# Reading a nanobody interface on ribosomal protein bS6

The target was bS6 from Bacillales, a protein of the small ribosomal subunit. Its site was a β-sheet face with adjoining loops and a short helical stretch.

Target sequence: MHKYELMYIVRPELDEEKLNANREKVQDVITQNEGETVELKHFGKRRLAYEINDNREGIYTVITFNGVEATVNELDRLIKLNDDVVRHMVINIDDKK

Starting nanobody: EVQLVESGGGVVQPGGSLRLSCAASGFTDHTSFMSWVRQAPGKGPEWVSSIINIAGFILYADSVKGRFTISRDNSKNTLYLQMNSLRPEDTALYYCAKEAQSDSEWYYYSSQGTLVTVSS

Predicted structure:
Amino acid sequence: MHKYELMYIVRPELDEEKLNANREKVQDVITQNEGETVELKHFGKRRLAYEINDNREGIYTVITFNGVEATVNELDRLIKLNDDVVRHMVINIDDKK
Amino acid sequence: EVQLVESGGGVVQPGGSLRLSCAASGFTDHTSFMSWVRQAPGKGPEWVSSIINIAGFILYADSVKGRFTISRDNSKNTLYLQMNSLRPEDTALYYCAKEAQSDSEWYYYSSQGTLVTVSS
């Protein structure tokens, strides 16, 4: 069991219903594969950010979770199949605070 | 009370280097989305690089990949941008930005900026 952090970025035109559905799906994968979500953050006040012209590539979700290699492998597989996700990364954060 | 204060700008020749610093204070959320943004004369703001949350996920604009390095010292609440192989088109006002959450609202904070001039 290790601590991980997943970041994924979805297309900026997704509405809130689809955003929440994607977040629920990702969390379900974590729990179904021997993991546990610790914290979820999203960086998605797109209306406010657009006025400042911050060139972020979409809507960001960051999930801190506990899991095993199987958790990470299944997350990677599922996210790669999701056409709404433009980028994702998973990093082991056992050494980080 | 929240504050972002940047430094390190100046005049440098093409091919030169500069290191920018951004000190953050007054924030209660130590994990966040921190970025460098630049604005060239007569143009709109251009995102340069970000370092995100606990893992420190790093992203760069294509125009700076391989030349710029973002980093963070969490013990000093300081964000850095090491700029190498500078070009005239990198001339801009550079500022740092932090996105934070308070009471279910997301807030965007930015510094005032430090001028980087790359010219022969």
């Amino acid at each position: 069991m290790h601590k991980y952090e997943l970041m994924y970025i979805v297309r900026p035109e997704l509405d809130e219903e689809k955003l929440n559905a994607n977040r629920e799906k990702v969390q379900d994968v974590i729990t179904q594969n021997e993991g546990e979500t610790v914290e979820l953050k999203h960086f998605g006040k797109r209306r406010l950010a657009y006025e400042i012209n911050d060139n972020r590539e979409g809507i960001y979700t960051v999930i801190t979770f506990n899991g095993v290699e199987a958790t990470v492998n299944e997350l990677d597989r599922l996210i790669k199949l999701n056409d709404d996700v433009v980028r994702h990364m998973v990093i082991n954060i056992d050494d980080k605070k | 009370e929240v504050q972002l204060v940047e430094s390190g700008g100046g005049v440098v020749q093409p091919g030169g280097s500069l290191r920018l610093s951004c000190a953050a204070s007054g924030f209660t959320d130590h994990t966040s989305f921190m970025s460098w943004v630049r604005q060239a004369p007569g143009k709109g703001p251009e995102w340069v690089s970000s370092i995100i949350n606990i893992a420190g996920f790093i992203l760069y604009a294509d125009s700076v990949k391989g030349r710029f390095t973002i980093s963070r010292d969490n013990s000093k609440n300081t964000l850095y941008l090491q700029m190498n192989s500078l070009r005239p088109e990198d001339t801009a006002l550079y500022y740092c930005a932090k996105e934070a959450q308070s009471d279910s609202e997301w807030y965007y904070y930015s510094s005032q900026g430090t001028l980087v001039t790359v010219s022969s």

The sheet offered nonpolar and aromatic side chains, including Met7, Phe43, Tyr60, Met89 and Ile91, alongside charged Glu5 and Lys41. Numbering is sequential along each chain and follows no antibody scheme. All structures and binding changes here were predicted, not measured.

Each mutant was built on and compared with the incumbent, the best design up to that point.

## 1. S35Y+F57S+Y108Q

Binder Phe57 lay against target Glu5, Leu6, Met7, Met89 and Ile91, while binder Ser35 and Tyr108 had no steady partners. Carrying these edits, the binder was predicted to interact far more weakly than the start. No reliable pose emerged. Losing the ring probably removed much nonpolar packing, though the other edits may have contributed.

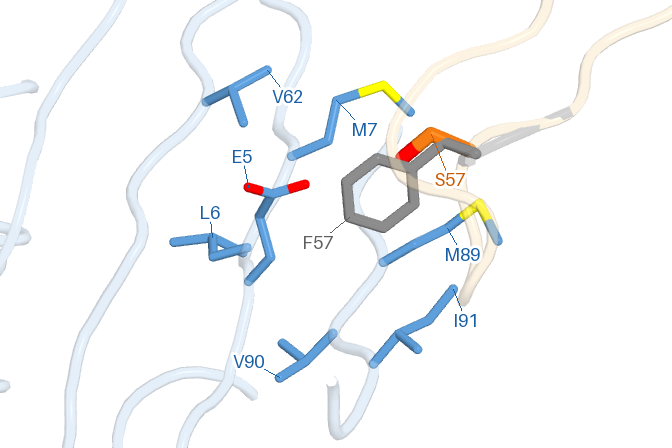
F57S laid onto the earlier pose, with the old side chain gray, the new one orange, and target residues including Met7, Met89 and Ile91 blue. Dashes in these pictures mark polar contacts in a single prediction; the description keeps to bonds found in a majority of the models.

## 2. F33K+I52F+N53Q+W106D

Binder Phe33 touched target Phe43, Arg56 and Tyr60, and binder Ile52 met target Met7 and Tyr60. Binder Asn53 hydrogen-bonded to target Glu5 and Lys41, while binder Trp106 covered target His42 and Phe43. Taken together, the edits appeared to disfavor predicted binding heavily. The binder could not be placed confidently. A charge among the target's aromatic rings was one plausible cost.

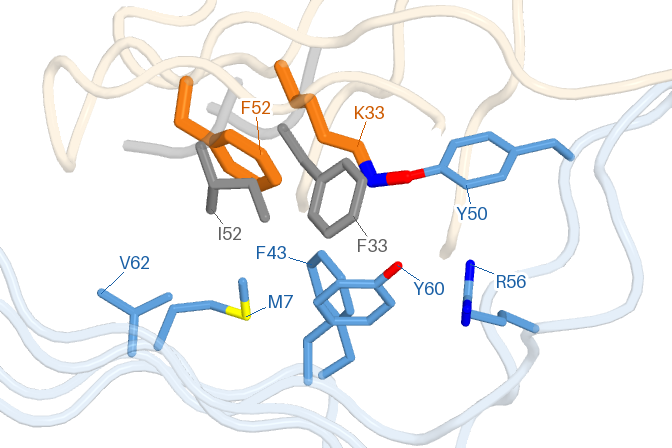
I52F and F33K near target Met7, Phe43 and Tyr60.

## 3. T31I+F33Y+I54E+Y108I

Binder Thr31 hydrogen-bonded to target Lys41, and binder Ile54 touched target Ile93 while its backbone bonded to target Glu5. The binder's Phe33 sat on the aromatic patch, and its Tyr108 lacked a partner. This combination greatly weakened modelled binding. The pose was uncertain, so repulsion between the new glutamate and target Glu5 remained only a guess.

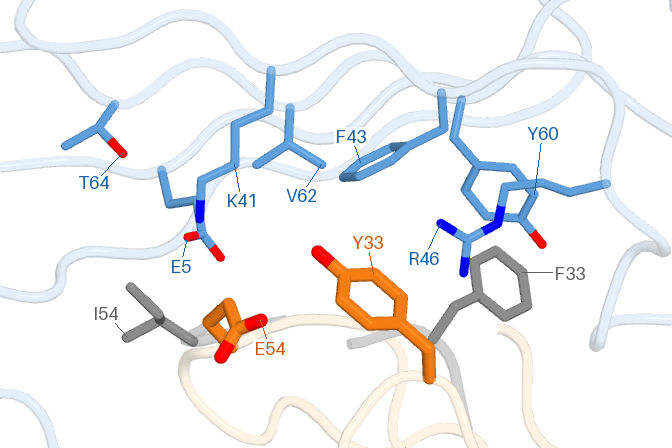
F33Y and I54E near target Glu5, Lys41, Phe43 and Tyr60.

## 4. Y108E

Binder Tyr108 had made no lasting contact with the target. The binder with Y108E was predicted to outbind the incumbent and replaced it. Its glutamate rested against target Leu48 and Tyr50 and hydrogen-bonded to the latter. A carboxylate readily accepts hydrogen bonds, which probably helped an idle position join the interface.

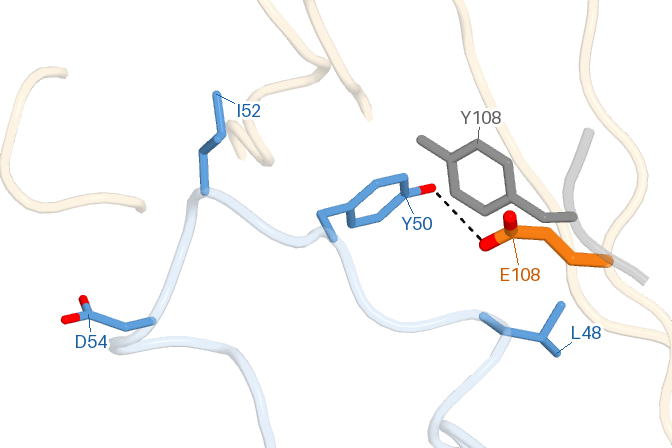
Y108E beside target Leu48 and Tyr50.

## 5. I52T+N53Y+I54E+F57V

Binder Ile52, Asn53, Ile54 and Phe57 together covered the sheet around target Glu5 and Met7. Carrying these edits, the binder formed a far weaker computed interaction than the incumbent. There was no trustworthy pose. Shrinking two nonpolar side chains while enlarging a polar one may have spoiled the loop's fit.

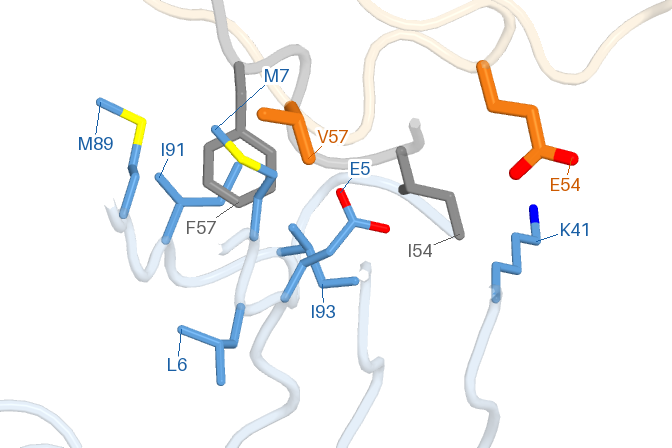
F57V and I54E near target Glu5, Met7, Ile91 and Ile93.

## 6. F33I+E105S+W106P

Binder Phe33 contacted target Phe43 and Tyr60, whereas binder Glu105 had no steady partner. Binder Trp106 lay on target Lys41 and Phe43 and bonded to the target's His42 backbone. As a set, the edits were predicted to disfavor binding strongly. No dependable pose was found, but removing two rings from around target Phe43 seemed a likely cost.

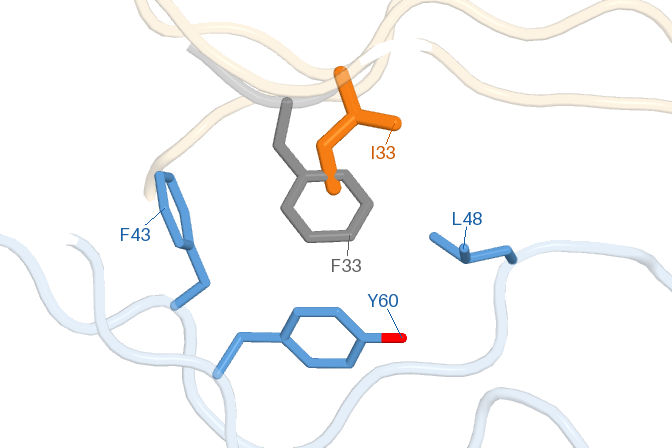
F33I near target Phe43, Leu48 and Tyr60.

## 7. N53L

Binder Asn53 hydrogen-bonded to target Glu5 and Lys41 and touched target Val62. This amide-to-hydrocarbon edit sharply weakened predicted binding and left the pose unresolved. Leucine is similar in size, but its side chain cannot hydrogen-bond, suggesting that the polar link between those charged residues was what mattered.

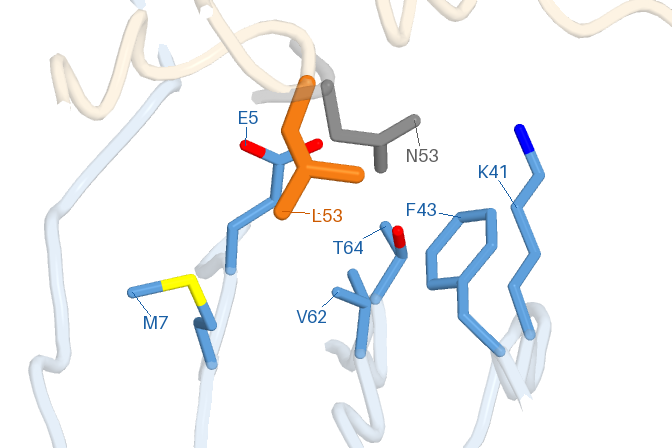
N53L near target Glu5, Lys41 and Val62.

## 8. F33M+I52M+A55Y

Binder Phe33 and Ile52 shared target Tyr60, while binder Ala55 nestled against target Glu5 and Ile91, its backbone bonding to the glutamate. The binder with these edits fell far below the incumbent in predicted binding. Its placement was unreliable. Tyrosine may have been too bulky, or the flexible methionines may have packed less well.

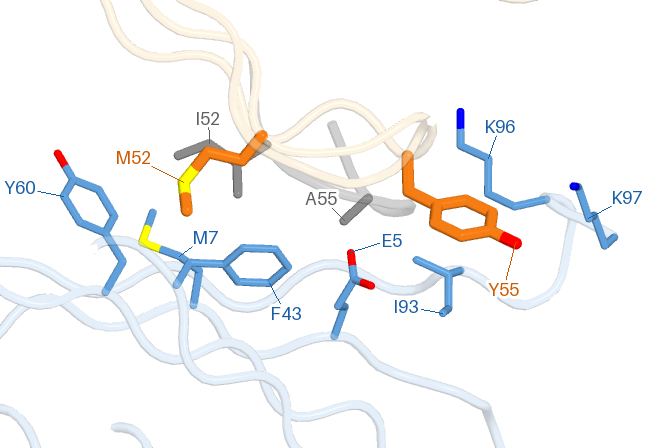
A55Y and I52M near target Glu5, Met7, Tyr60 and Ile93.

## 9. F57Y

Binder Phe57 spanned target Glu5, Leu6, Met7, Met89 and Ile91. Carrying F57Y, the binder was predicted to interact more weakly than the incumbent. The tyrosine kept target Met7 and Met89 and hydrogen-bonded to target Arg87, but left the other partners. Despite some new contacts elsewhere, binder Asn53 lost its bond to target Lys41. Accommodating the hydroxyl probably drew the ring out of its seat.

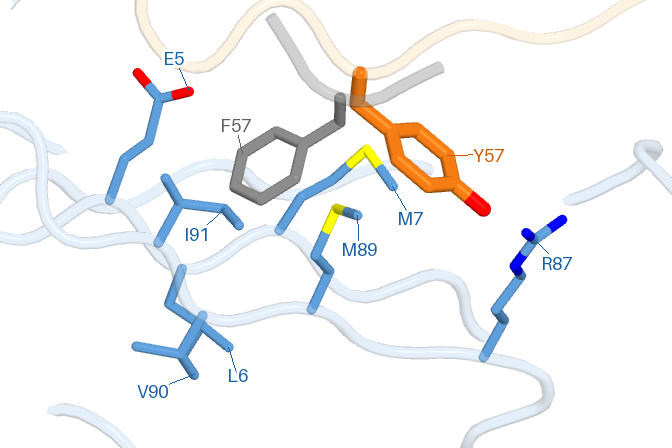
F57Y among target Met7, Arg87, Met89 and Ile91.

## 10. D29T+L59I+W106S

Binder Asp29 formed a salt bridge with target Lys41, binder Leu59 touched target Tyr60 and Arg87, and binder Trp106 engaged target Lys41 through Phe43. Taken together, the edits appeared to favor computed binding and were carried forward.

Binder Thr29 had no steady partner, binder Ile59 kept only target Tyr60, and binder Ser106 grazed target Arg46. The pose shifted: binder His30 bonded to the target's Lys97 backbone, the binder's Thr31 backbone bonded to target Lys41, and binder Trp47 met target Asn55. Binder Glu108, however, lost its bond to target Tyr50. The benefit may have come from this reseating, with no single edit isolated.

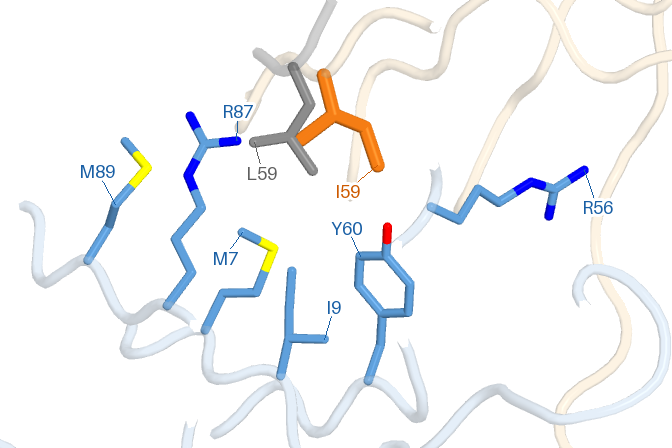
L59I near target Met7, Tyr60 and Arg87.

## 11. N53M+A55Y+F57V

Binder Asn53, Ala55 and Phe57 all converged on target Glu5, and the latter two also reached target Ile91. These loop edits greatly weakened expected binding. No convincing pose remained. As with N53L, losing the amide was a likely contributor.

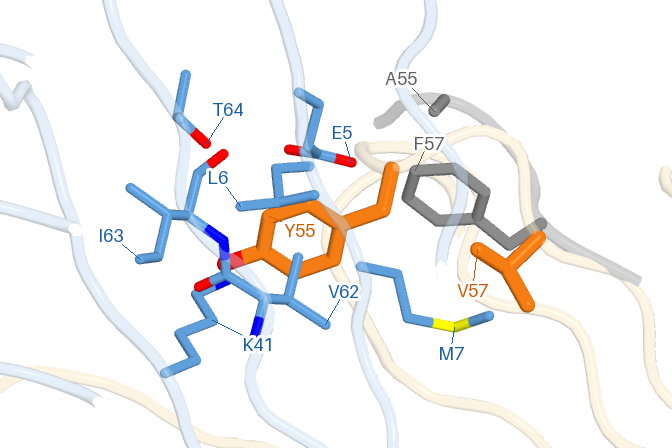
F57V and A55Y laid onto the earlier pose, near target Glu5, Met7 and Val62.

## 12. I54N+E99D+A100Q

Binder Ile54 touched target Ile93, binder Glu99 formed salt bridges with target Arg47 and Arg56, and binder Ala100 brushed target His42 and Phe43. This mutant was predicted to underperform the incumbent by a wide margin. Binder Asn54 added a bond to target Glu5 but left target Ile93, binder Asp99 paired with target Arg46 instead, and binder Gln100 made only glancing contact. The new polar contacts apparently did not repay the losses.

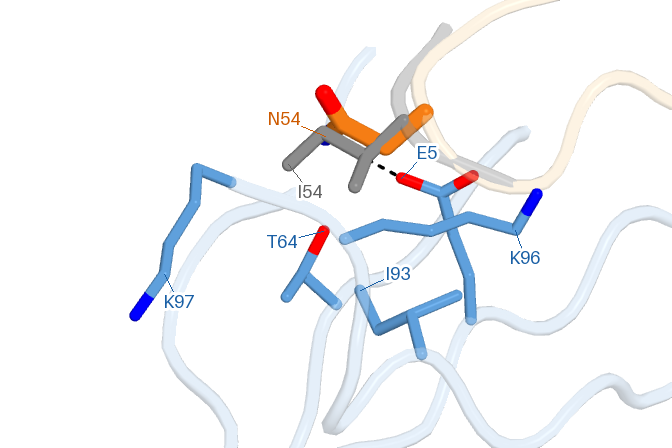
I54N near target Glu5, Ile93 and Lys97.

## 13. K98D

Binder Lys98 had no steady target contact. Carrying K98D, the binder roughly matched the incumbent in predicted binding, and the edit was not kept. The aspartate also stayed clear of the target, which probably explained the tolerance, and contacts gained elsewhere brought no evident benefit.

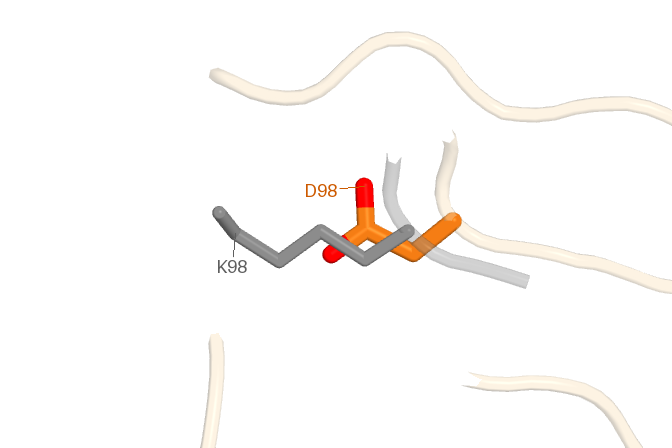
K98D, with no target residue close enough to draw.

## 14. Y107R

Binder Tyr107 lacked a regular partner. Taken on its own, Y107R appeared about neutral for modelled binding and was not retained. The arginine found no partner either. The pose shifted, letting binder Ser102 bond to the target's Gly44 backbone but bringing binder Lys65 near the like charge of target Arg56. Such changes may have cancelled out.

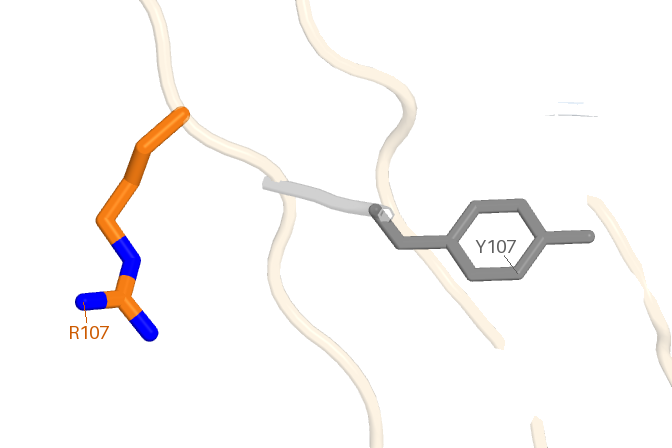
Y107R with the old binder laid onto the new pose and no target residue close enough to draw.

## 15. T29I+H30R+I59L+Y107L

Binder His30 bonded to the target's Lys97 backbone and binder Ile59 touched target Tyr60, while binder Thr29 and Tyr107 had no steady contacts. These edits strengthened predicted binding, and the mutant became the incumbent.

Binder Arg30 bonded to the backbones of both target Lys96 and Lys97, binder Leu59 regained target Arg87, and binder Ser102 engaged target His42. Binder Ile29 and Leu107 remained unpartnered. Arginine's reach and multiple donors plausibly suited the target's tail, although its contribution was not isolated.

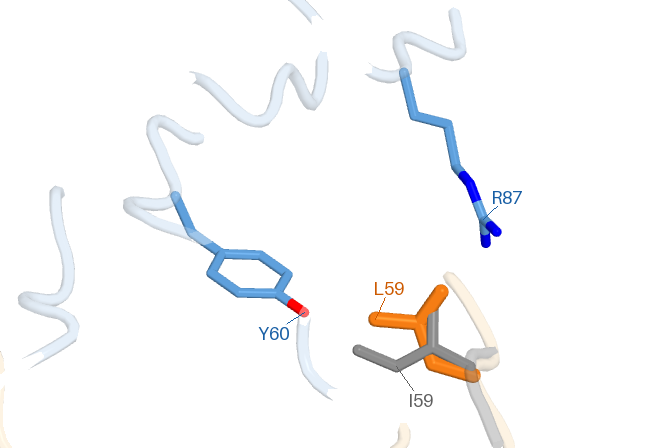
I59L beside target Tyr60 and Arg87.

## 16. E108Y

By now, binder Glu108 only skimmed target Arg47. The binder with E108Y was predicted to underperform the incumbent, so glutamate stayed. The tyrosine made no steady contact, and binder Ser102 lost bonds to the backbones of target His42 and Phe43. In keeping with mutant 4, glutamate was preferred, here perhaps through attraction to the nearby arginine or support for the binder's loop.

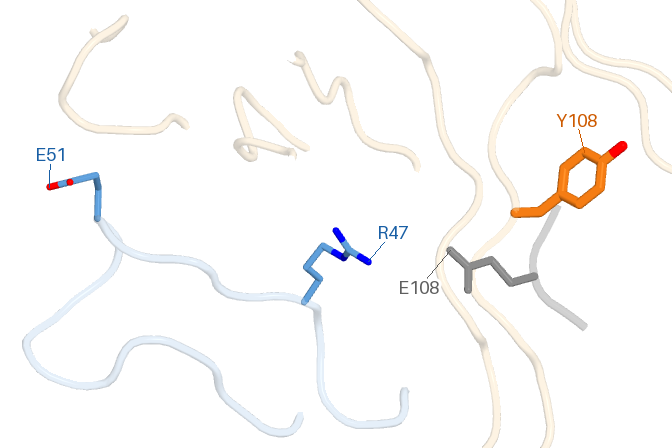
E108Y near target Arg47 and Glu51.

## What this target wanted

Mutant 15 was the best overall, with far stronger predicted binding than the start. Its net edits were D29I+H30R+W106S+Y107L+Y108E.

Final sequence: EVQLVESGGGVVQPGGSLRLSCAASGFTIRTSFMSWVRQAPGKGPEWVSSIINIAGFILYADSVKGRFTISRDNSKNTLYLQMNSLRPEDTALYYCAKEAQSDSESLEYSSQGTLVTVSS

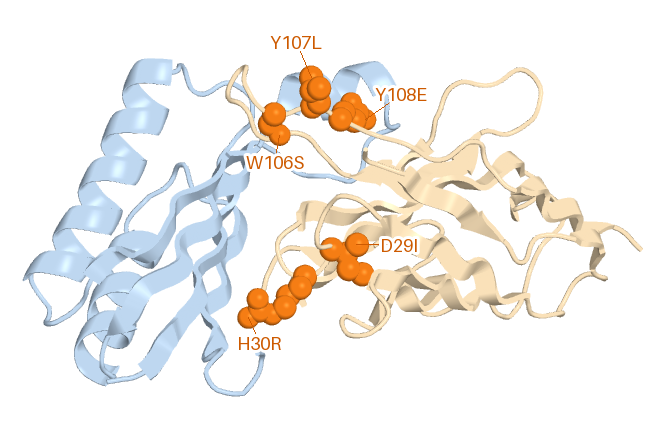
The final complex, with the target pale blue, the binder pale orange, and side chains that differ from the start as orange spheres.

Single edits gave the clearest lessons. The predictions favored a small amide at binder position 53 linking target Glu5 and Lys41, phenylalanine at binder position 57 over target Met7, Met89 and Ile91, and glutamate over tyrosine at binder position 108.

Evidence from combined edits was less direct. The favored binder kept its Phe33, Ile52 and Leu59 around target Tyr60, and its nonpolar Ile54 and small Ala55 with their backbones bonded to target Glu5. Around that core, binder Glu99 paired with target Arg56, while binder Arg30 and Ser102 hydrogen-bonded to the target's backbone.

The predictions argued against a hydrophobic replacement for binder Asn53, a hydroxyl on binder Phe57, or changing several of these core residues at once.